# Side-chain substitutions in a minibinder against leucine–tRNA ligase

A surface that mixes nonpolar side chains with polar and charged ones asks two things of a binder. Nonpolar groups are best shielded from water, while any polar group buried along with them needs a new partner to replace the water it loses. A largely helical site on leucine–tRNA ligase from Gammaproteobacteria poses this problem to a 63-residue minibinder.

The target sequence, possibly a single domain of the enzyme: MKGQKRFLGRVWNLVYSYAQNPATTALDVNALDKDQKELRRDVHKTIAKVSDDIGRRQTFNTAIAAVMELMNKLTKAPLETEQDKAVMAEALSAVVRMLYPITPHICFELWQVLGNEQTIDFAPWVQADESAMVEDEKLVVVQVNGKVRGKITVSATATEDEVKAIAKADPKRC

The starting binder: MTEEEFEKLYRENPEFFDEAKRLLKNGKLREATRMLAKYYPKEADDATMYLNMDDARENGDLP

Folding the sequences together gives this model.
């Protein structure tokens, strides 16, 4: 660990840097590009894991490891578009709330820096959005006469009807 | 506070930080953070992080 930046310093720097030019538009989950959806999926998977680690398992070391992994992704994420910024706003709000029971003093400050009028004490615990945590795509194996003939790619949230429509549109698998 | 600075602080009061670490390993987060904040108010957030990071490394959850 010698020579590594302090983790809480990384959180501090990202929140303060973000706050200088935050999103001015609301997050629109229907307008996200592929990379934005992937980042948002990682955010909500982290929320779900940390909620289980802190709330049920009381294993704070694994919760911290999960938040550290998310922070690595957040520091590399682009902040060029308003939807980039909107996803980052959701992510940083979640990070601060997830860290609050562990490191309350820095999170109390950072919550206000993110523009919240009330103190973090009044903030509800983060809730994972289950629709965000599904994989973008999944492979569906198509078999003919008991042999694998191919694979189609569908949204991980695809309904049975949507999967059938995609399979019918594939000329090799109709 | 850097991790090296925390290691020095730990060595100066090992029984105190051994107790905080034991509380964290046993799921007693609020007791550990209250104890750290009472005696090391400026360092408490960093100390809590470093103690949990050490535990995560011991369990293989961090490199």
């Amino acid at each position: 660990m010698k020579g590594q930046k302090r983790f809480l310093g990384r959180v501090w720097n990202l929140v303060y840097s973000y706050a200088q030019n935050p999103a001015t538009t609301a997050l629109d989950v229907n307008a996200l590009d592929k990379d934005q959806k992937e980042l948002r999926r990682d955010v909500h998977k982290t929320i779900a894991k940390v909620s289980d680690d802190i709330g049920r398992r009381q294993t704070f070391n694994t919760a911290i490891a999960a938040v550290m992994e998310l922070m690595n992704k957040l520091t590399k994420a682009p902040l060029e578009t308003e939807q980039d910024k909107a996803v980052m706003a959701e992510a940083l709000s979640a990070v601060v709330r997830m860290l609050y029971p562990i490191t309350p003093h820095i999170c109390f400050e950072l919550w206000q820096v993110l523009g919240n009028e009330q103190t973090i004490d009044f903030a509800p615990w983060v809730q994972a959005d289950e629709s965000a945590m599904v994989e973008d795509e999944k492979l569906v194996v198509v078999q003919v006469n008991g042999k694998v003939r191919g694979k189609i790619t569908v949204s991980a949230t695809a309904t049975e009807d949507e999967v059938k429509a995609i399979a019918k549109a594939d000329p090799k698998r109709c | 506070m850097t991790e090296e600075e925390f290691e020095k602080l730990y060595r100066e009061n090992p029984e105190f930080f051994d107790e905080a670490k034991r509380l964290l390993k046993n799921g007693k987060l609020r007791e550990a953070t209250r104890m750290l904040a009472k005696y090391y108010p400026k360092e408490a957030d960093d100390a809590t992080m470093y103690l949990n990071m050490d535990d995560a490394r011991e369990n293989g959850d961090l490199p």

Every structure and every effect on binding here is a computational judgment, not a measurement. Each variant is made from the current lead, initially the starting binder, and compared with it. Substitutions are always in the binder.

## Helices and loops of the binder

Y50→W is predicted to leave the binder's hold on the target about as it was. This helix 4 position exchanges a phenol for a larger indole and stays aromatic. Neither the starting binder nor the variant can be placed reliably on the target, so there are no contacts to compare. The substitution is not kept.

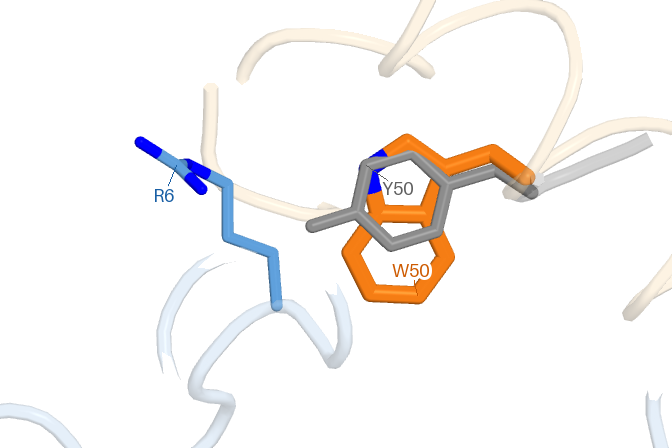
Binder Y50→W with target R6, showing the old side chain in gray, the new one in orange and the target residue in blue. The close-ups each come from a single predicted structure, whose polar contacts are dashed; the discussion ignores those that don't recur across predictions.

Predicted affinity for the N52→E variant goes down. A neutral amide on helix 4 becomes a longer, negatively charged side chain, which is generally harder to remove from water. With the binding geometry uncertain before and after, that cost is only a possible explanation.

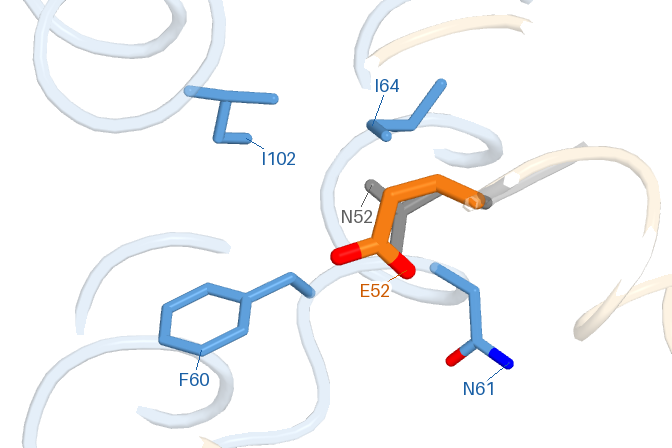
Binder N52→E with target F60, N61, I64 and I102.

Following M1→Y + G27→M, computed affinity turns out lower. Both are loop positions: the N-terminus acquires a ring, and a flexible glycine acquires a long side chain. No dependable contacts explain the loss, and it cannot be assigned to either substitution alone.

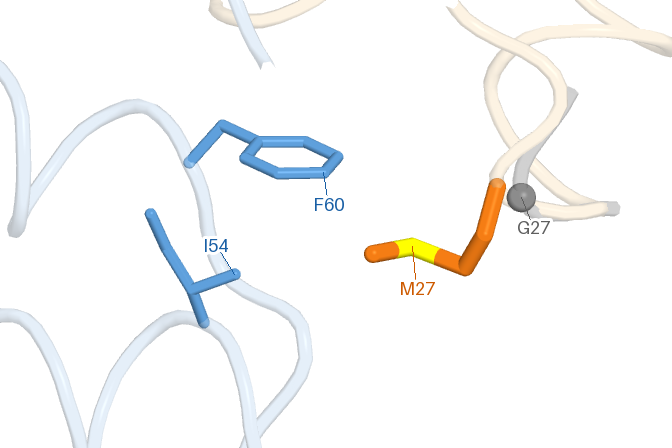
Binder G27→M with target I54 and F60, the old binder overlaid on the new pose.

The M53→H variant roughly keeps its predicted affinity. A polar imidazole replaces a flexible thioether on helix 4, but the binder still has no well-defined position on the target. The result says little about what this position prefers, and methionine stays.

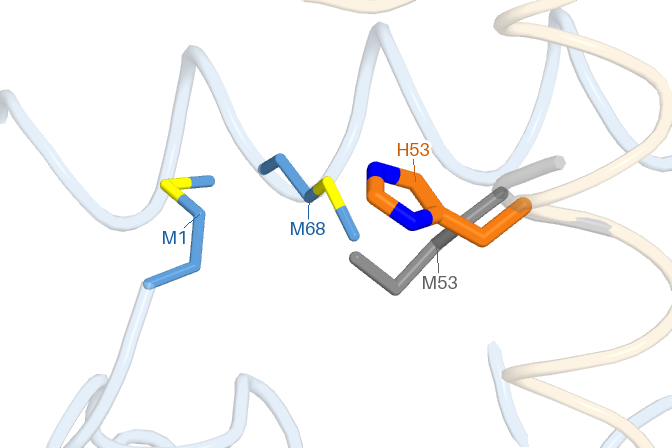
Binder M53→H with target M1 and M68.

L29→F leaves the modelled hold on the target looser. The helix 3 side chain remains nonpolar while changing from a branched chain to a broad, flat ring. Size or shape may therefore be the difficulty, although neither complex is defined well enough to show it.

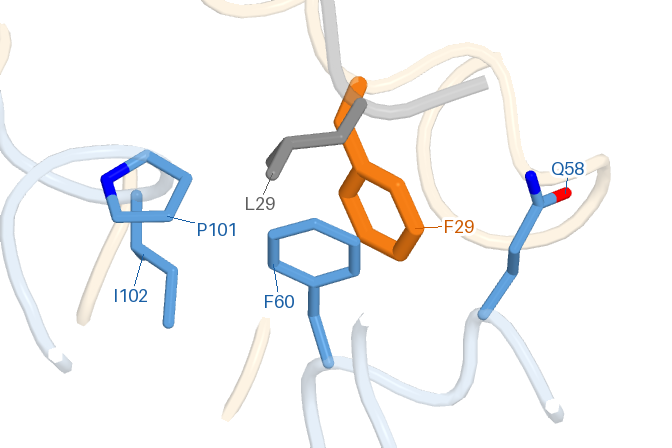
Binder L29→F with target Q58, F60, P101 and I102.

Predicted affinity falls for the M1→F variant. Here a ring is placed at the N-terminus with no accompanying substitution, so the loss belongs to this position. Its structural cause is unknown, because the binder's placement remains uncertain.

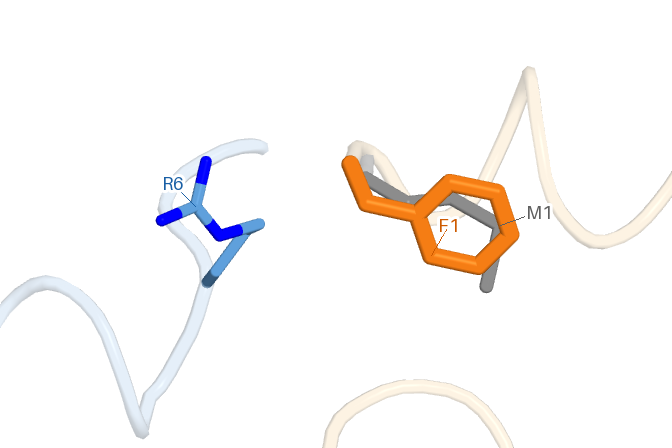
Binder M1→F with target R6.

Computed affinity after M1→E + T48→I comes out lower. The N-terminal residue becomes acidic, and a helix 4 threonine gives up its hydroxyl for more hydrocarbon. There are no trustworthy contacts with which to separate the two effects, and the starting binder remains the current lead.

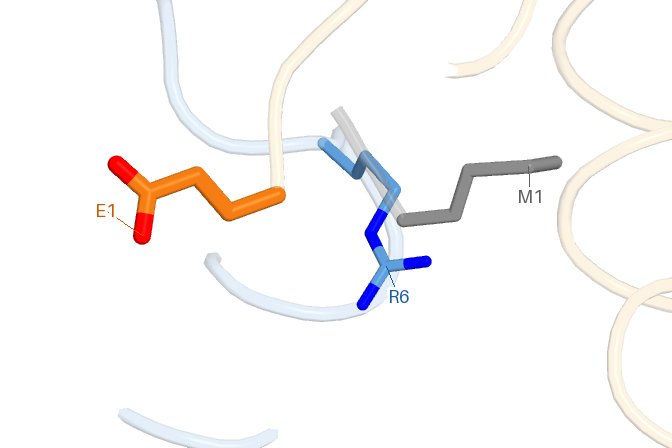
Binder M1→E with target R6, the old binder overlaid on the new pose.

## The beginning of helix 4

The D45→Y variant is predicted to lose affinity. A short carboxylate early in helix 4 gives way to a bulky, neutral ring. Acidic residues often stabilize the first turn of a helix and can also accept hydrogen bonds from a partner protein. Either role could be lost here, but the unresolved binding geometry cannot confirm this.

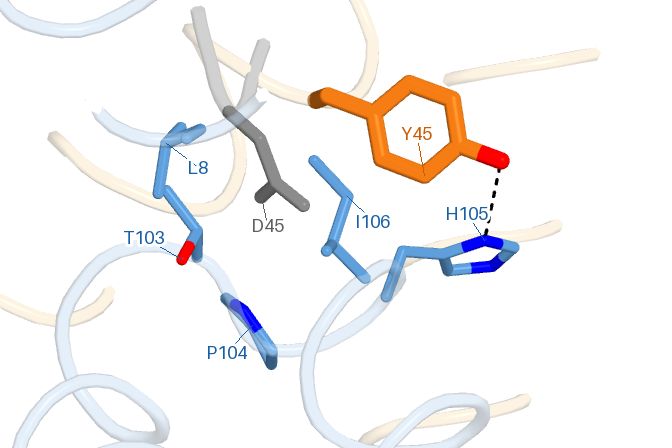
Binder D45→Y with target L8, T103, P104, H105 and I106.

A44→E makes the predicted hold on the target far tighter. With alanine, the binder has no reliable placement; with glutamate, it adopts a defined one, in which E44 lies against target H105 and forms a hydrogen bond to it. Glutamate offers both reach and a hydrogen-bond acceptor, neither of which a methyl group can supply. This directional contact plausibly helps to fix the position of helix 4 on the target. The variant becomes the current lead, and E44 is carried forward.

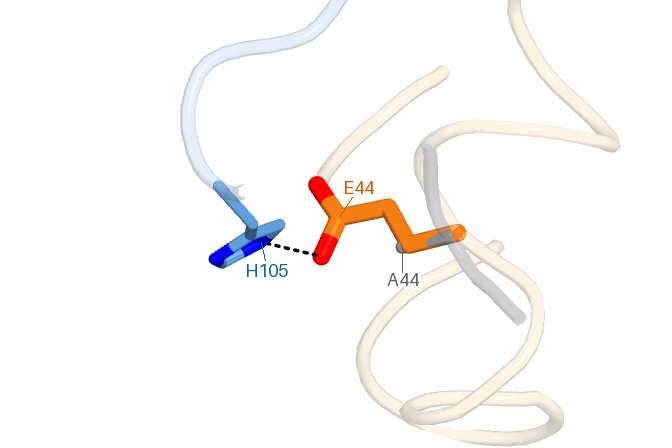
Binder A44→E with target H105.

## The rim of the interface

Predicted affinity for the T33→W variant drops steeply. In the current lead, T33 on helix 3 only grazes target I102, and with tryptophan the complex is no longer well defined. A light contact need not mean that there is space to fill, and the indole may simply be too large for this position.

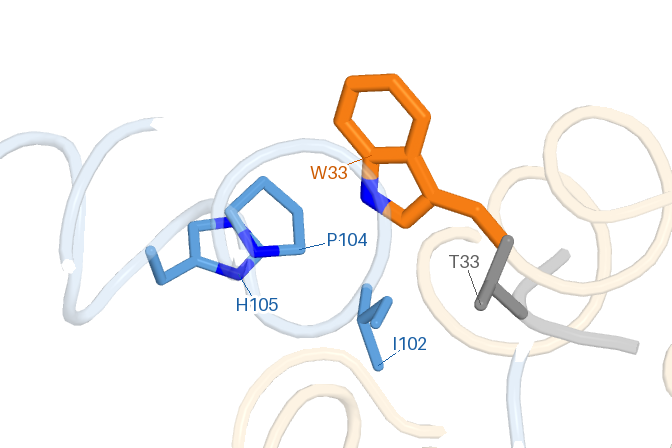
Binder T33→W with target I102, P104 and H105.

Following M1→W + G27→D, modelled affinity is far lower. Binder M1 initially brushes target R6, while binder G27 lies just within reach of target Q58 and F60. The variant has no dependable placement. Added bulk at the terminus, a new charge in the loop or the loss of glycine's backbone freedom could each contribute, and the pair does not distinguish among them.

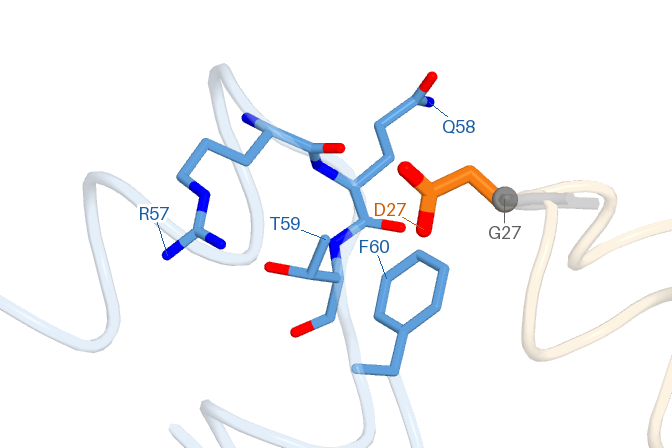
Binder G27→D with target R57, Q58, T59 and F60, the variant overlaid on the earlier design's pose.

The N59→E variant loses a great deal of predicted affinity. N59, at the far end of helix 4, makes only marginal contact with target N61, yet the substitution leaves the whole binding arrangement uncertain. So slight a contact does not explain so large a loss. One possibility is that another negative charge is poorly tolerated near the binder's own D55, E58 and D61. The current lead still carries A44→E alone.

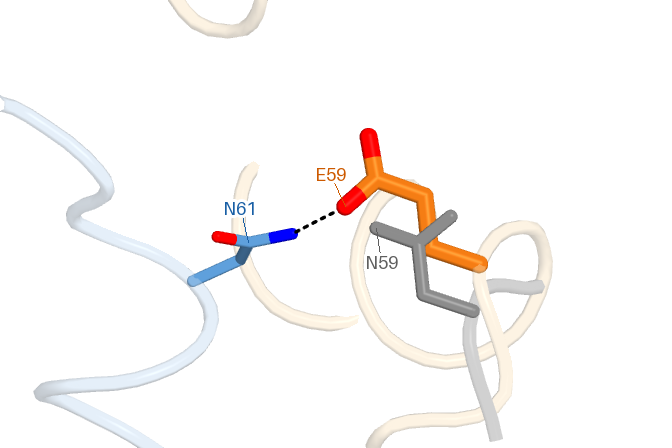
Binder N59→E with target N61.

## Along the target helix from F60 to M68

N52→L leaves the binder with a far tighter predicted hold. Asparagine at this helix 4 position already rests against target F60 and I64, and leucine keeps the same partners. Elsewhere, binder E3 gains a contact with target K5, and binder M53 gains one with target I64.

The likely explanation is a better chemical match. An amide pressed against phenylalanine and isoleucine side chains gives up water without finding good hydrogen-bond partners, whereas leucine presents hydrocarbon in a similar shape. The earlier loss with glutamate at this position fits that reading, although it arises in the starting binder. L52 joins E44 in the current lead.

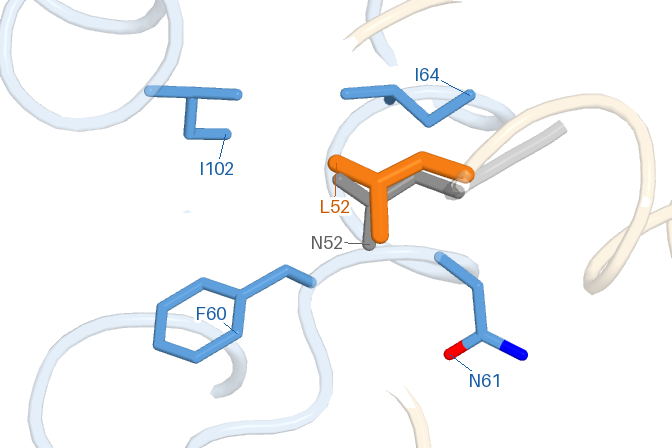
Binder N52→L with target F60, N61, I64 and I102.

Predicted affinity for the A47→L + D61→Y variant goes up. Position 47 on helix 4 has no persistent target contact as either alanine or leucine. In the binder's C-terminal loop, D61 only skims target N61, T62 and A65, while Y61 settles against N61 and T62. The contacts of binder E3 with target K5 and binder M53 with target I64 disappear, so the improvement does not depend on them.

A tyrosine ring offers a broad surface that can lie over polar side chains, which makes it a plausible source of the gain. L47 could also help indirectly through the binder's own fold, and neither substitution is tested alone. Both pass into the current lead.

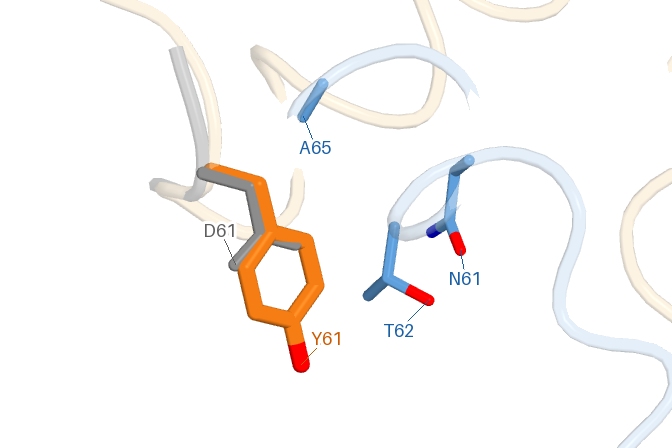
Binder D61→Y with target N61, T62 and A65.

Computed affinity following D46→E + M53→Q is essentially unchanged. Both positions are on helix 4. E46 preserves the salt bridge that D46 makes with target R6, though not the accompanying packing, and Q53 lies against target M68 as methionine does. Binder T48 also loses its contact with target I102. Retaining the charge at one position and the approximate length at the other may be enough to preserve the interface. Neither substitution is adopted.

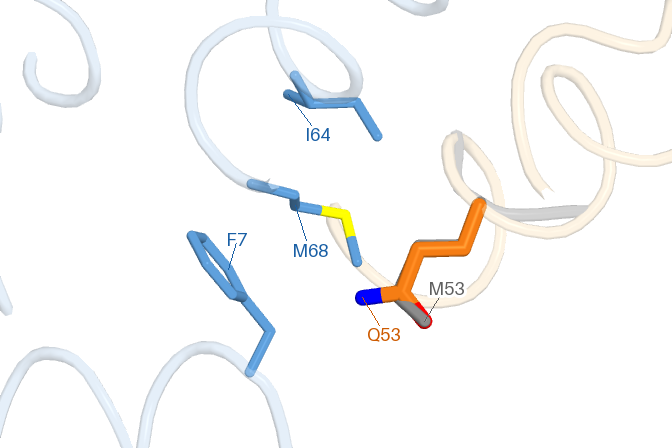
Binder M53→Q with target F7, I64 and M68.

The L24→I + A56→T variant suffers a large loss of predicted affinity. On helix 2, leucine and isoleucine alike make only glancing contact with target F60. On helix 4, A56 sits against target N61, whereas T56 has no lasting contact with the target. More distant interactions also go: binder L29 separates from target P101, and binder D46 loses both its packing and its salt bridge with target R6.

Both new residues branch at the β-carbon, which crowds a helical backbone. The scattered losses suggest that the binder shifts on the target, perhaps because threonine does not fit where alanine does, or because isoleucine disturbs the binder's own packing. Either could be responsible, and the current lead is retained.

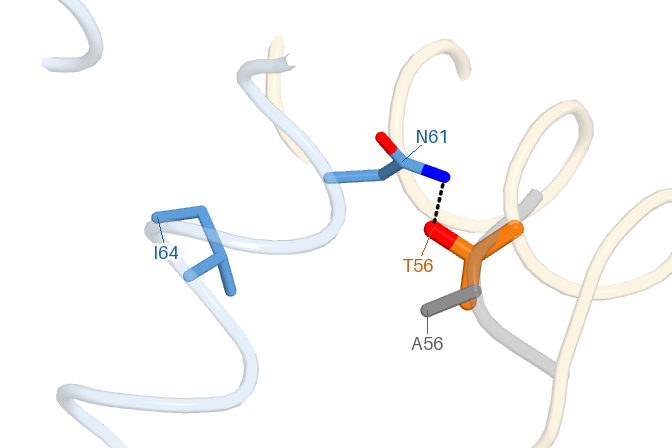
Binder A56→T with target N61 and I64.

## Around target R6, F7 and L8

M49→K leaves the modelled hold on the target far looser. In the current lead, M49 projects from helix 4 against target F7, L8, I64 and M68, a nonpolar cluster drawn from two separate stretches of the target chain. With lysine, the binder can no longer be placed reliably. The two side chains have similar reach, so the probable cause is the cost of burying a positive charge, perhaps compounded by repulsion from nearby target R6.

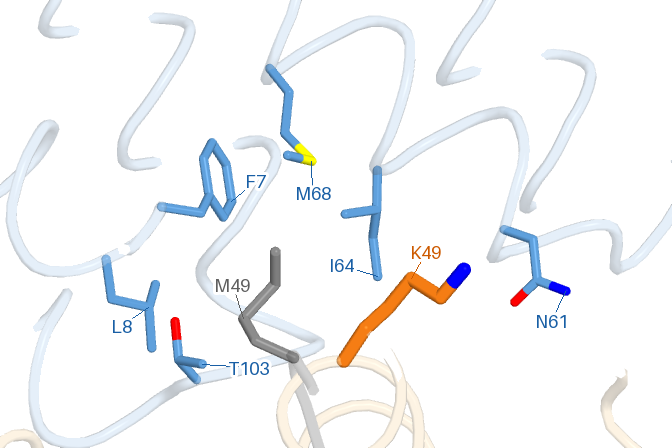
Binder M49→K with target F7, L8, N61, I64, M68 and T103.

Predicted affinity for the M49→E variant goes down. Glutamate keeps contact with target F7 and L8 but gives up I64 and M68. It instead lies against target R6, forms a salt bridge with it and accepts hydrogen bonds from the backbone of F7 and L8. Nearby, binder Y50 gains contact with target R6 and binder M53 with target F7 and I64, while binder D46 loses its packing against R6.

These polar partners may explain why the predicted penalty is smaller than for lysine. Even so, they apparently do not repay the cost of stripping water from a carboxylate and withdrawing methionine from the nonpolar cluster. New hydrogen bonds do not by themselves make a better interface, and M49 stays.

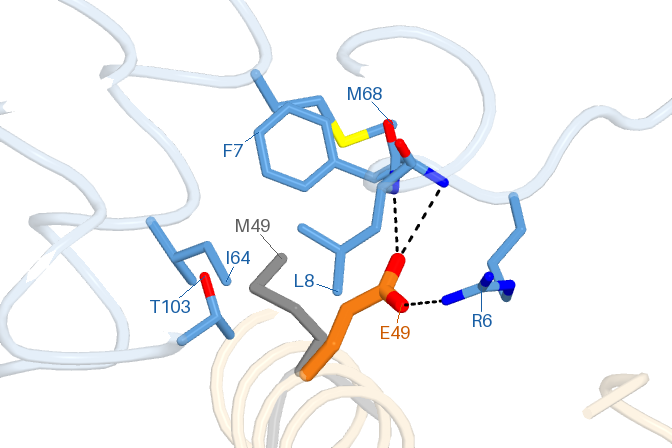
Binder M49→E with target R6, F7, L8, I64, M68 and T103.

Computed affinity following D46→E alone turns out about the same. Aspartate and glutamate both rest against target R6 and form a salt bridge with it, and the flexible arginine presumably accommodates the extra methylene group. This agrees with the earlier paired variant and suggests that the exact length of the acid matters little. The current lead keeps D46.

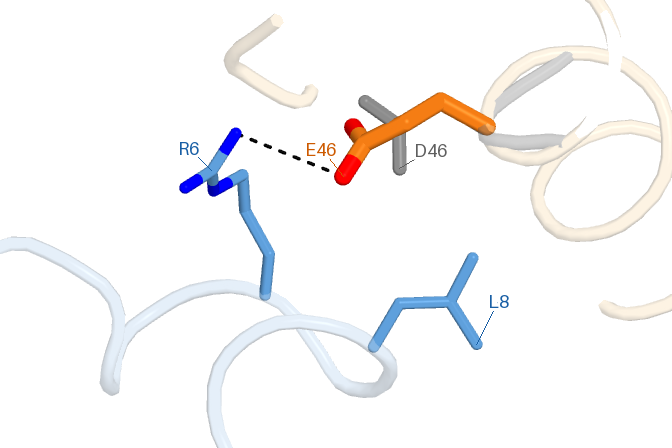
Binder D46→E with target R6 and L8.

## The assembled interface

The best design overall carries A44→E + A47→L + N52→L + D61→Y. It is predicted to bind far better than the starting binder, and its modelled interface is well defined.

The final sequence: MTEEEFEKLYRENPEFFDEAKRLLKNGKLREATRMLAKYYPKEEDDLTMYLLMDDARENGYLP

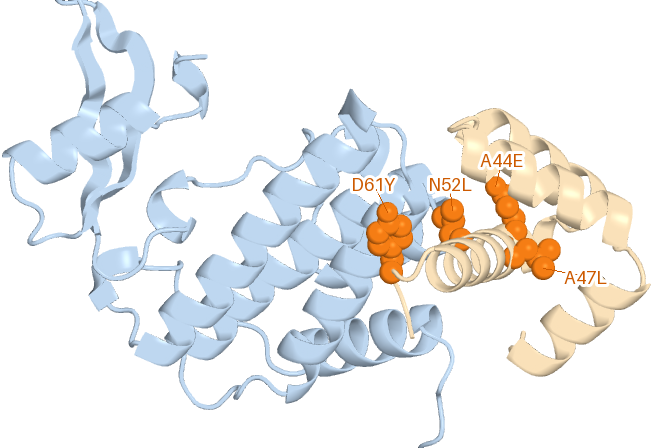
The whole final complex, with the target in pale blue, the binder in pale orange and the side chains that differ from the start as orange spheres.

The predictions favor a binder whose helix 4 presents a nonpolar center with polar contacts at either end. The center calls for uncharged, hydrophobic side chains: M49 against target F7, L8, I64 and M68, and L52 against target F60 and I64. Around them, binder T48 meets target I102, binder L29 on helix 3 covers target F60, P101 and I102, and binder M53 meets target M68. Position 53 appears more permissive, accepting glutamine when paired with E46.

At the beginning of helix 4, the predictions favor acidic residues. Binder E44 hydrogen-bonds to target H105, and binder D45 hydrogen-bonds to the backbone of target H105 and I106, a role that may account for the loss with tyrosine. Either aspartate or glutamate at position 46 pairs with target R6. At the other end, binder D55 hydrogen-bonds to target N61, with the small A56 against the same residue. The following loop lays Y61 on target N61 and T62, and L62 on target A65 and M68, though the evidence for Y61 is shared with L47.

The predictions disfavor a charge of either sign at position 49, glutamate at 52 or 59, and large rings at 29, 33 or 45. Every variant that alters M1 or G27 also fares worse, as does the β-branched pair at 24 and 56, although positions 24, 27 and 56 are never changed alone. Overall, the favored binder sets hydrocarbon against the target's nonpolar cluster and places its interface carboxylates outside that cluster, where a target side chain or backbone amide can partner them.